Scientist: The target is a bacterial 8-oxo-dGTP diphosphatase, with this sequence: MKNIEAVAAVIMQGGRVFCAQRKDEGETARLWEFPGGKIEAGETHSQALEREIREELEAGISVEDFIMTVSYQYVHFNLTMHAYRCRLTSGEIVLREHLESRWLAADELDSLPWAPADLPIVARAKELLEREGSSADDGIVTR

The starting minibinder is: MSEEEREEETREIRRELIELFAEVFEAIFRLKELQRKYPEYANDPRVAEAIRELTRLQKMIHRILMYLSQ

Backbone model:
Amino acid sequence: MKNIEAVAAVIMQGGRVFCAQRKDEGETARLWEFPGGKIEAGETHSQALEREIREELEAGISVEDFIMTVSYQYVHFNLTMHAYRCRLTSGEIVLREHLESRWLAADELDSLPWAPADLPIVARAKELLEREGSSADDGIVTR
Amino acid sequence: MSEEEREEETREIRRELIELFAEVFEAIFRLKELQRKYPEYANDPRVAEAIRELTRLQKMIHRILMYLSQ
Repeated sequence: MKNIEAVAAVIMQGGRVFCAQRKDEGETARLWEFPGGKIEAGETHSQALEREIREELEAGISVEDFIMTVSYQYVHFNLTMHAYRCRLTSGEIVLREHLESRWLAADELDSLPWAPADLPIVARAKELLEREGSSADDGIVTR
Repeated sequence: MSEEEREEETREIRRELIELFAEVFEAIFRLKELQRKYPEYANDPRVAEAIRELTRLQKMIHRILMYLSQ
């Protein structure tokens, strides 16, 4: 059984998170995901994330907080995926690999047909978005 | 049941199933951490069976979620 180690970017902006629809191939065809990909030899997680987002979205990101690691057994491979909270730092998003993308608020996330490995990350992203949209934001009036 | 009520119910069911999927994931994660941390459990057939059954449950939950997305 092949084992793949990957990273995923949970890109958050303005109370929303970036979601992308996988292309129409493979076991997870057309399912929704947080963008990312395989870690290449010698890369840190941040390096892999920055490279994948530049390649897939023509954008730059700042890799911020570790969210969680998920493991999932697909039919043809075992996936270990490390998810990080990220911010968009440059570029307009251009989809090079994905069919569609959306910026969604927490209460919109569970309407998408997510790839199974991404589901635990969806649950955590909802918590993060809701926490930022609550009393913490009320305490920051101006800057 | 009106169409609006059906749509609201479906959204709630999806929310519940996503949360359940995440809880099952946590159980699997903890079992795999047990195997990693304690070599005597790395090949324990009971732990391996528990992981297999929980993984099967995750796949079933995901299948239900995909049906609800149609």

Colleague: Every structure and binding outcome here is computed, not measured.

Scientist: What happens if we change the binder's glutamine 58 to leucine and histidine 62 to methionine?

Colleague: Gln58 grazes target Tyr72, while His62 hydrogen-bonds to the backbone of target Trp114 and rests against Pro116. The mutant is expected to be a far weaker binder, and it has no reliable pose. Methionine cannot replace histidine's hydrogen bond, which may matter, but either mutation could contribute.

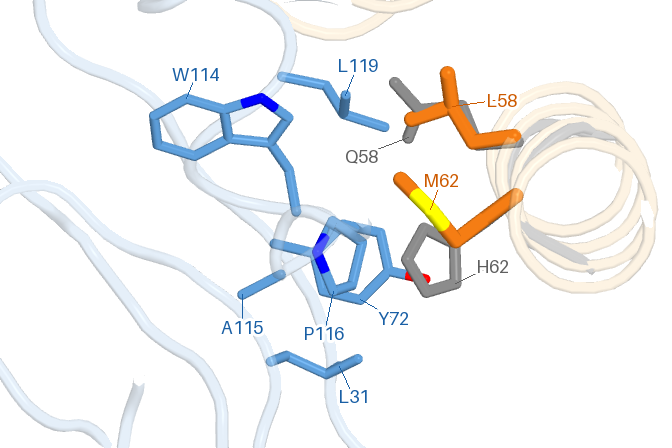
Glutamine 58 to leucine and histidine 62 to methionine are overlaid on the earlier pose near target Tyr72, Trp114 and Pro116, with old side chains gray, new ones orange and target residues blue. In every panel, a dashed line is a polar contact in that particular model; the text counts only contacts that most of the models share.

Scientist: What about phenylalanine 21 to tryptophan?

Colleague: Phe21, on the first helix, nestles among target Tyr72, Pro116, Leu119 and Pro120. Tryptophan is predicted to weaken binding sharply. No dependable pose emerges, perhaps because the larger ring does not fit this hydrophobic patch.

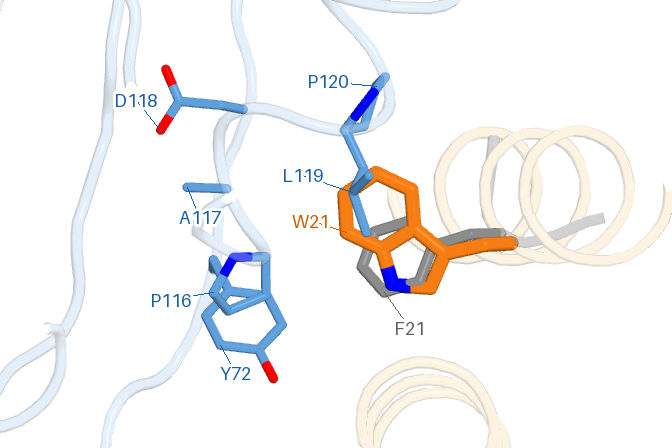
Phenylalanine 21 to tryptophan is overlaid on the earlier pose among target Tyr72, Pro116, Leu119 and Pro120.

Scientist: And leucine 65 to alanine?

Colleague: Leu65, on the second helix, leans on target Leu119. This mutant is expected to bind much more weakly and cannot be placed with confidence. Alanine is probably too short to cover the target's leucine. The starting design remains our template, the one we mutate.

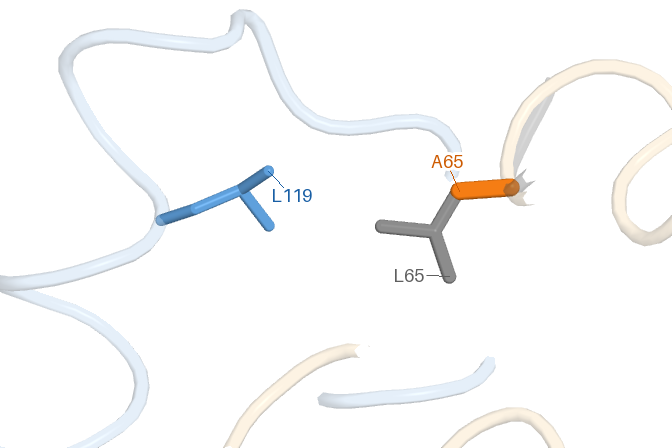
Leucine 65 to alanine is overlaid on the earlier pose beside target Leu119.

Scientist: Suppose we change phenylalanine 25 to histidine and serine 69 to alanine.

Colleague: Phe25 lies against target Met68, Val70 and Pro120, and Ser69 just brushes target Pro113. The pair is predicted to strengthen binding greatly, and this mutant becomes the template. His25 gives up Met68, keeps the other contacts and hydrogen-bonds to the backbone of target Ser71, while Ala69 settles against Pro113. A polar partner for the target's strand may help, as may closer packing on the proline, but their effects cannot be separated.

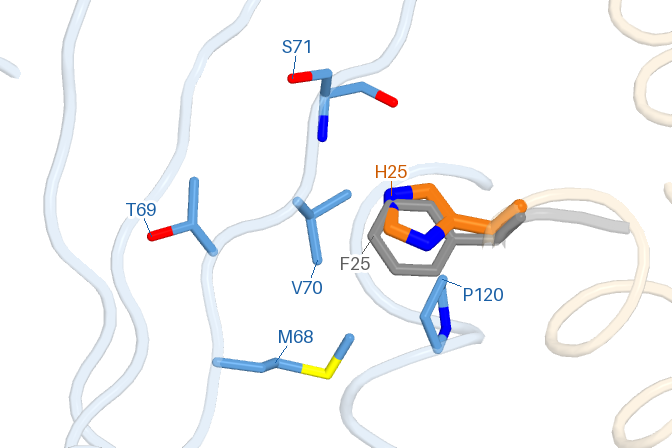
Phenylalanine 25 to histidine is shown with target Met68, Val70, Ser71 and Pro120.

Scientist: From there, what does histidine 25 to arginine do?

Colleague: It replaces the ring that touches target Val70 and Pro120 and bonds to Ser71. The result is expected to be a much weaker binder, with no trustworthy pose. Arginine's length and charge may be hard to accommodate beside those nonpolar residues.

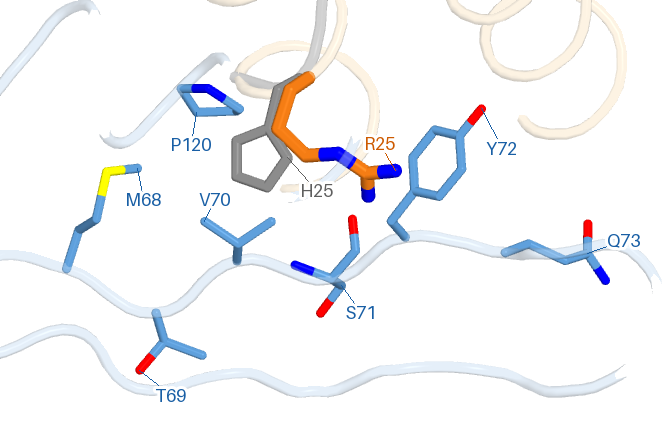
Histidine 25 to arginine is overlaid on the earlier pose near target Val70, Ser71 and Pro120.

Scientist: How about phenylalanine 29 to glutamine?

Colleague: Phe29, on the first helix, has no lasting contact with the target. The mutation is predicted to strengthen binding and joins the template. Gln29 only skims target Ser71, so the contacts do not really explain the gain.

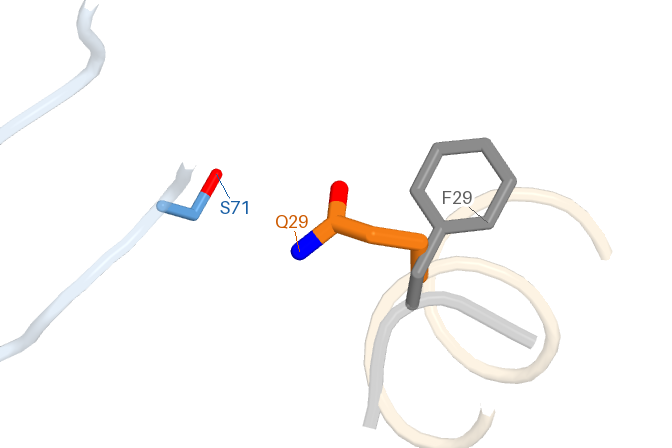
Phenylalanine 29 to glutamine appears beside target Ser71.

Scientist: What if we change histidine 62 to leucine?

Colleague: His62 still bonds to the backbone of target Trp114 and touches Pro116. Leucine is predicted to weaken binding severely. It keeps the proline contact but loses the hydrogen bond, and binder Met66 leaves target Pro113. Binder Arg14 gains a bond to the backbone of target Leu112, and binder Arg15 a contact with target Asp110, apparently without compensating. Hydrophobic contact alone seems insufficient at position 62.

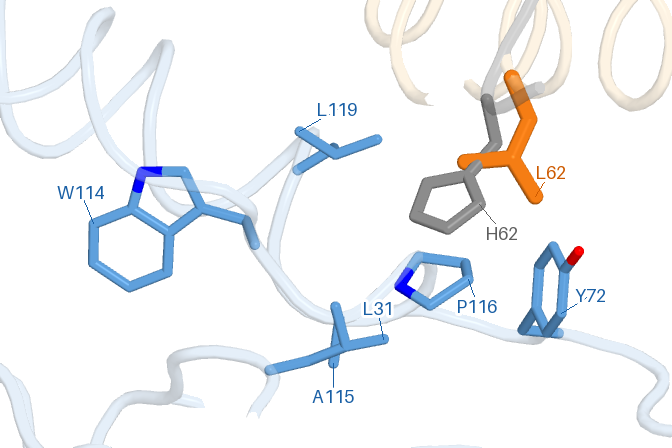
Histidine 62 to leucine is shown with target Trp114, Ala115 and Pro116.

Scientist: And alanine 69 to tyrosine?

Colleague: Ala69, near the end of the second helix, touches target Pro113. The mutant is expected to be a stronger binder and becomes the template. Tyr69 lies along target Asp110, Ser111, Leu112 and Pro113, hydrogen-bonding to the backbones of Asp110 and Leu112. Binder Arg15 also gains packing and a salt bridge with Asp110, plus a bond to the backbone of target Asp107. The polar-tipped ring probably helps by reaching backbone groups that alanine cannot.

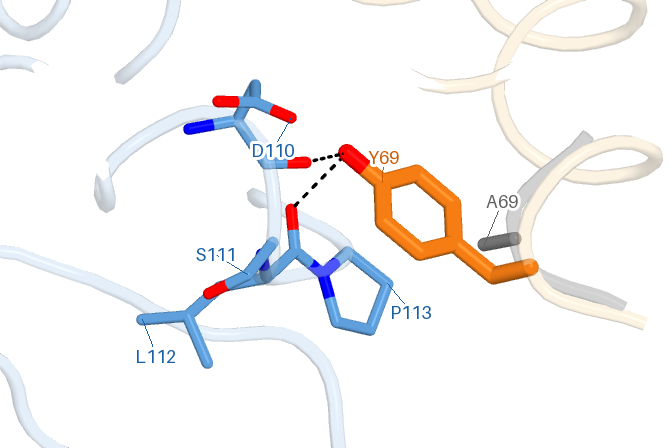
Alanine 69 to tyrosine is drawn against target Asp110, Ser111, Leu112 and Pro113.

Scientist: What comes of histidine 25 to valine together with histidine 62 to alanine?

Colleague: These histidines bond to the target backbone at Ser71 and Trp114, respectively, and each touches a proline. Replacing both is predicted to weaken binding greatly, leaving no convincing pose. Neither new side chain can hydrogen-bond. Given the leucine mutant, the change at 62 might be enough, so valine's share is unclear.

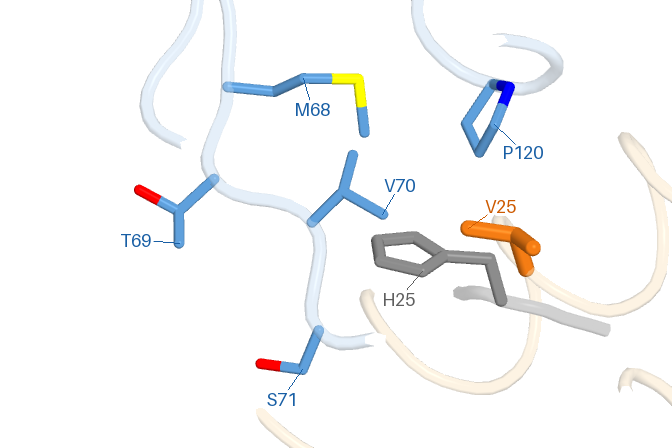
Histidine 25 to valine is shown near target Val70, Ser71 and Pro120.

Scientist: How does tyrosine 69 to histidine fare?

Colleague: Tyr69 spans target Asp110 through Pro113 and bonds to that backbone. Predicted binding is about the same, so the template keeps tyrosine. His69 lets go of Asp110 but retains the remaining packing and the Leu112 hydrogen bond, suggesting that a smaller polar ring suffices.

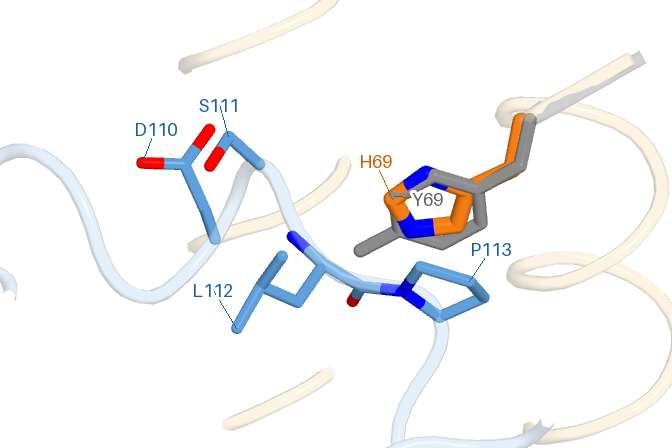
Tyrosine 69 to histidine appears alongside target Asp110 through Pro113.

Scientist: And lysine 59 to arginine?

Colleague: Lys59, on the second helix, hydrogen-bonds to the backbone of target Gln73. The mutant is expected to bind about equally well, and lysine stays. Arginine makes the same bond, so either long, positive donor seems to serve.

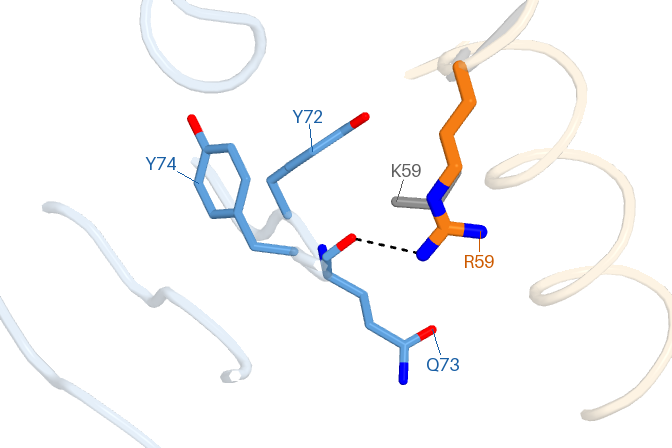
Lysine 59 to arginine is shown with target Tyr72, Gln73 and Tyr74.

Scientist: What about arginine 14 to tyrosine?

Colleague: In the template, Arg14 on the first helix lies against target Asp110 and forms a salt bridge with it. Tyrosine is predicted to weaken binding. It still touches Asp110, but the charge pairing is gone, a likely cause. Binder Arg15 also loses its bond to target Asp107, and binder Tyr69 its packing against Asp110.

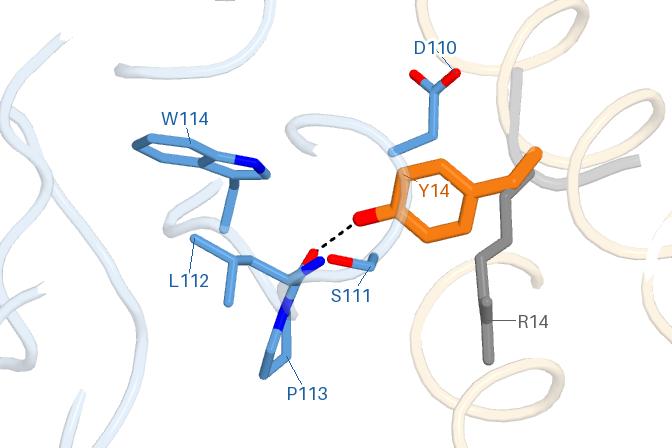
Arginine 14 to tyrosine is drawn with target Asp110 through Trp114.

Scientist: And arginine 14 to isoleucine?

Colleague: That replaces the same partner of target Asp110, and the mutant is expected to be a weaker binder too. Ile14 touches the aspartate without a salt bridge, and binder Arg15 again loses its bond to target Asp107. Both neutral replacements fall short despite different shapes, which suggests that the charge matters.

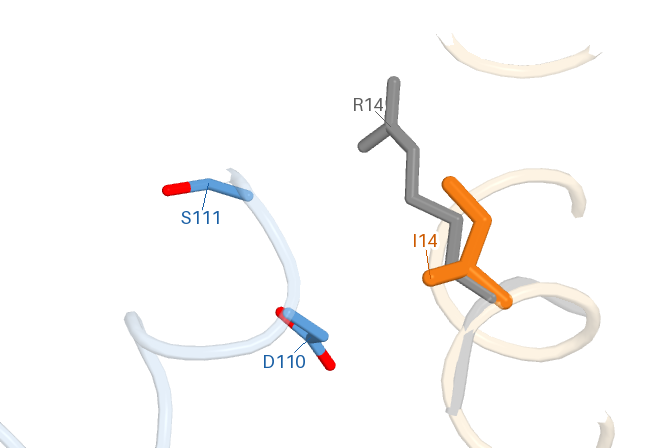
Arginine 14 to isoleucine appears beside target Asp110 and Ser111.

Scientist: What does isoleucine 18 to valine do?

Colleague: Ile18, on the first helix, sits against target Asp110 and Leu119. Valine is predicted to weaken binding. It reaches only Leu119, binder Arg15 and Tyr69 stop packing against Asp110, and Arg15 loses its bond to target Asp107. Isoleucine's extra carbon may help keep this region seated.

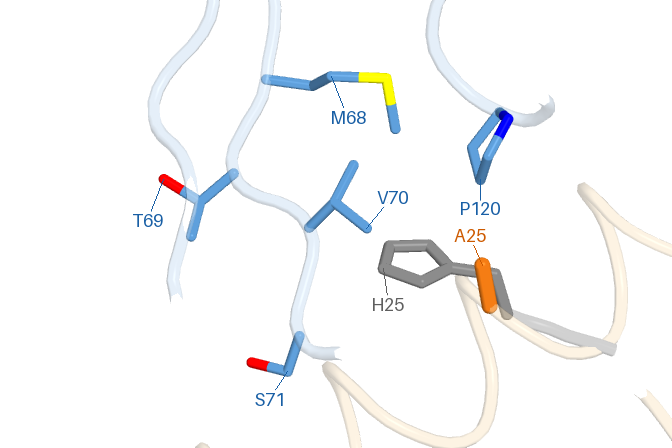
Histidine 25 to alanine is shown with target Val70, Ser71 and Pro120.

Scientist: Before that valine mutant in the sequence of trials comes histidine 25 to alanine, on the same template. How do the two compare?

Colleague: His25 touches target Val70 and Pro120 and bonds to the backbone of Ser71. With alanine, predicted binding is essentially unchanged. Ala25 keeps only Pro120, but binder Gln29 now hydrogen-bonds to Ser71 and binder Lys32 rests against it. Those neighbors may compensate, whereas shortening Ile18 brings no replacement contacts. Neither mutation enters the template.

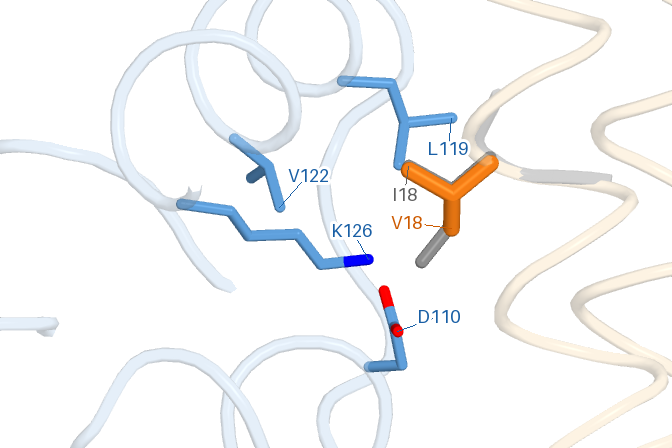
Isoleucine 18 to valine is shown near target Asp110, Leu119 and Val122.

Scientist: How about isoleucine 18 to tyrosine?

Colleague: Again the starting contacts are target Asp110 and Leu119. This mutant is expected to be a far weaker binder. Tyr18 keeps both, adds target Trp114 and Val122, and bonds to the backbone of Leu112, while binder Arg15 loses its Asp107 bond and Asp110 packing. The contacts do not fully explain so large a drop, though the bulky ring may disturb the surrounding fit.

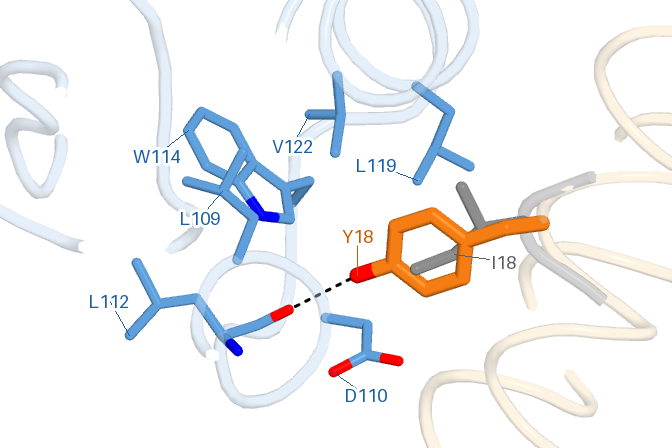
Isoleucine 18 to tyrosine is drawn among target Asp110, Leu112, Trp114, Leu119 and Val122.

Scientist: Suppose we change arginine 11 to glutamate and lysine 59 to glutamate.

Colleague: Arg11 lightly brushes target Asp110, and Lys59 bonds to the backbone of target Gln73. Together the mutations are predicted to weaken binding greatly. Glu11 stays in faint contact with Asp110, Glu59 merely grazes target Tyr72 and Gln73, and binder Arg15 loses its bond to target Asp107. Repulsion from the aspartate and the missing donor at 59 are both plausible causes, but neither is isolated.

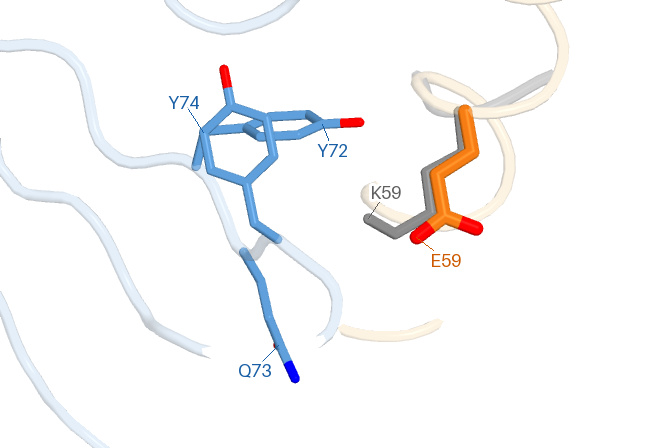
Lysine 59 to glutamate is shown beside target Tyr72, Gln73 and Tyr74.

Scientist: Which design comes out best overall?

Colleague: It carries phenylalanine 25 to histidine, phenylalanine 29 to glutamine and serine 69 to tyrosine, by way of alanine. It is expected to be a far stronger binder than the starting design, with a confidently predicted interface. Its sequence is: MSEEEREEETREIRRELIELFAEVHEAIQRLKELQRKYPEYANDPRVAEAIRELTRLQKMIHRILMYLYQ

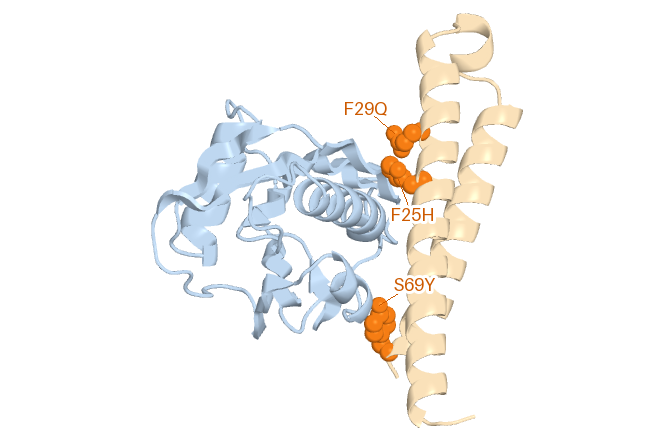
The whole final complex shows the target in pale blue and the binder in pale orange, with side chains that differ from the start as orange spheres.

Scientist: So what does this target want from a binder?

Colleague: The predictions favor a closely fitted hydrophobic center, with binder Ile18, Phe21 and Leu65 gathered around target Leu119. Around it, they favor hydrogen bonds to the target's backbone: histidine at 62 for Trp114, tyrosine or histidine at 69 for Leu112, and lysine or arginine at 59 for Gln73. Binder Arg14 and Arg15 supply positive charge to target Asp110. Near target Ser71, position 29 does better with glutamine than phenylalanine, and position 25 accepts histidine or, in the final template, alanine.

The predictions argue against shrinking 18 or 65, putting bulkier rings at 18 or 21, placing arginine at 25, making 62 nonpolar, removing the charge at 14, or turning 11 and 59 acidic together.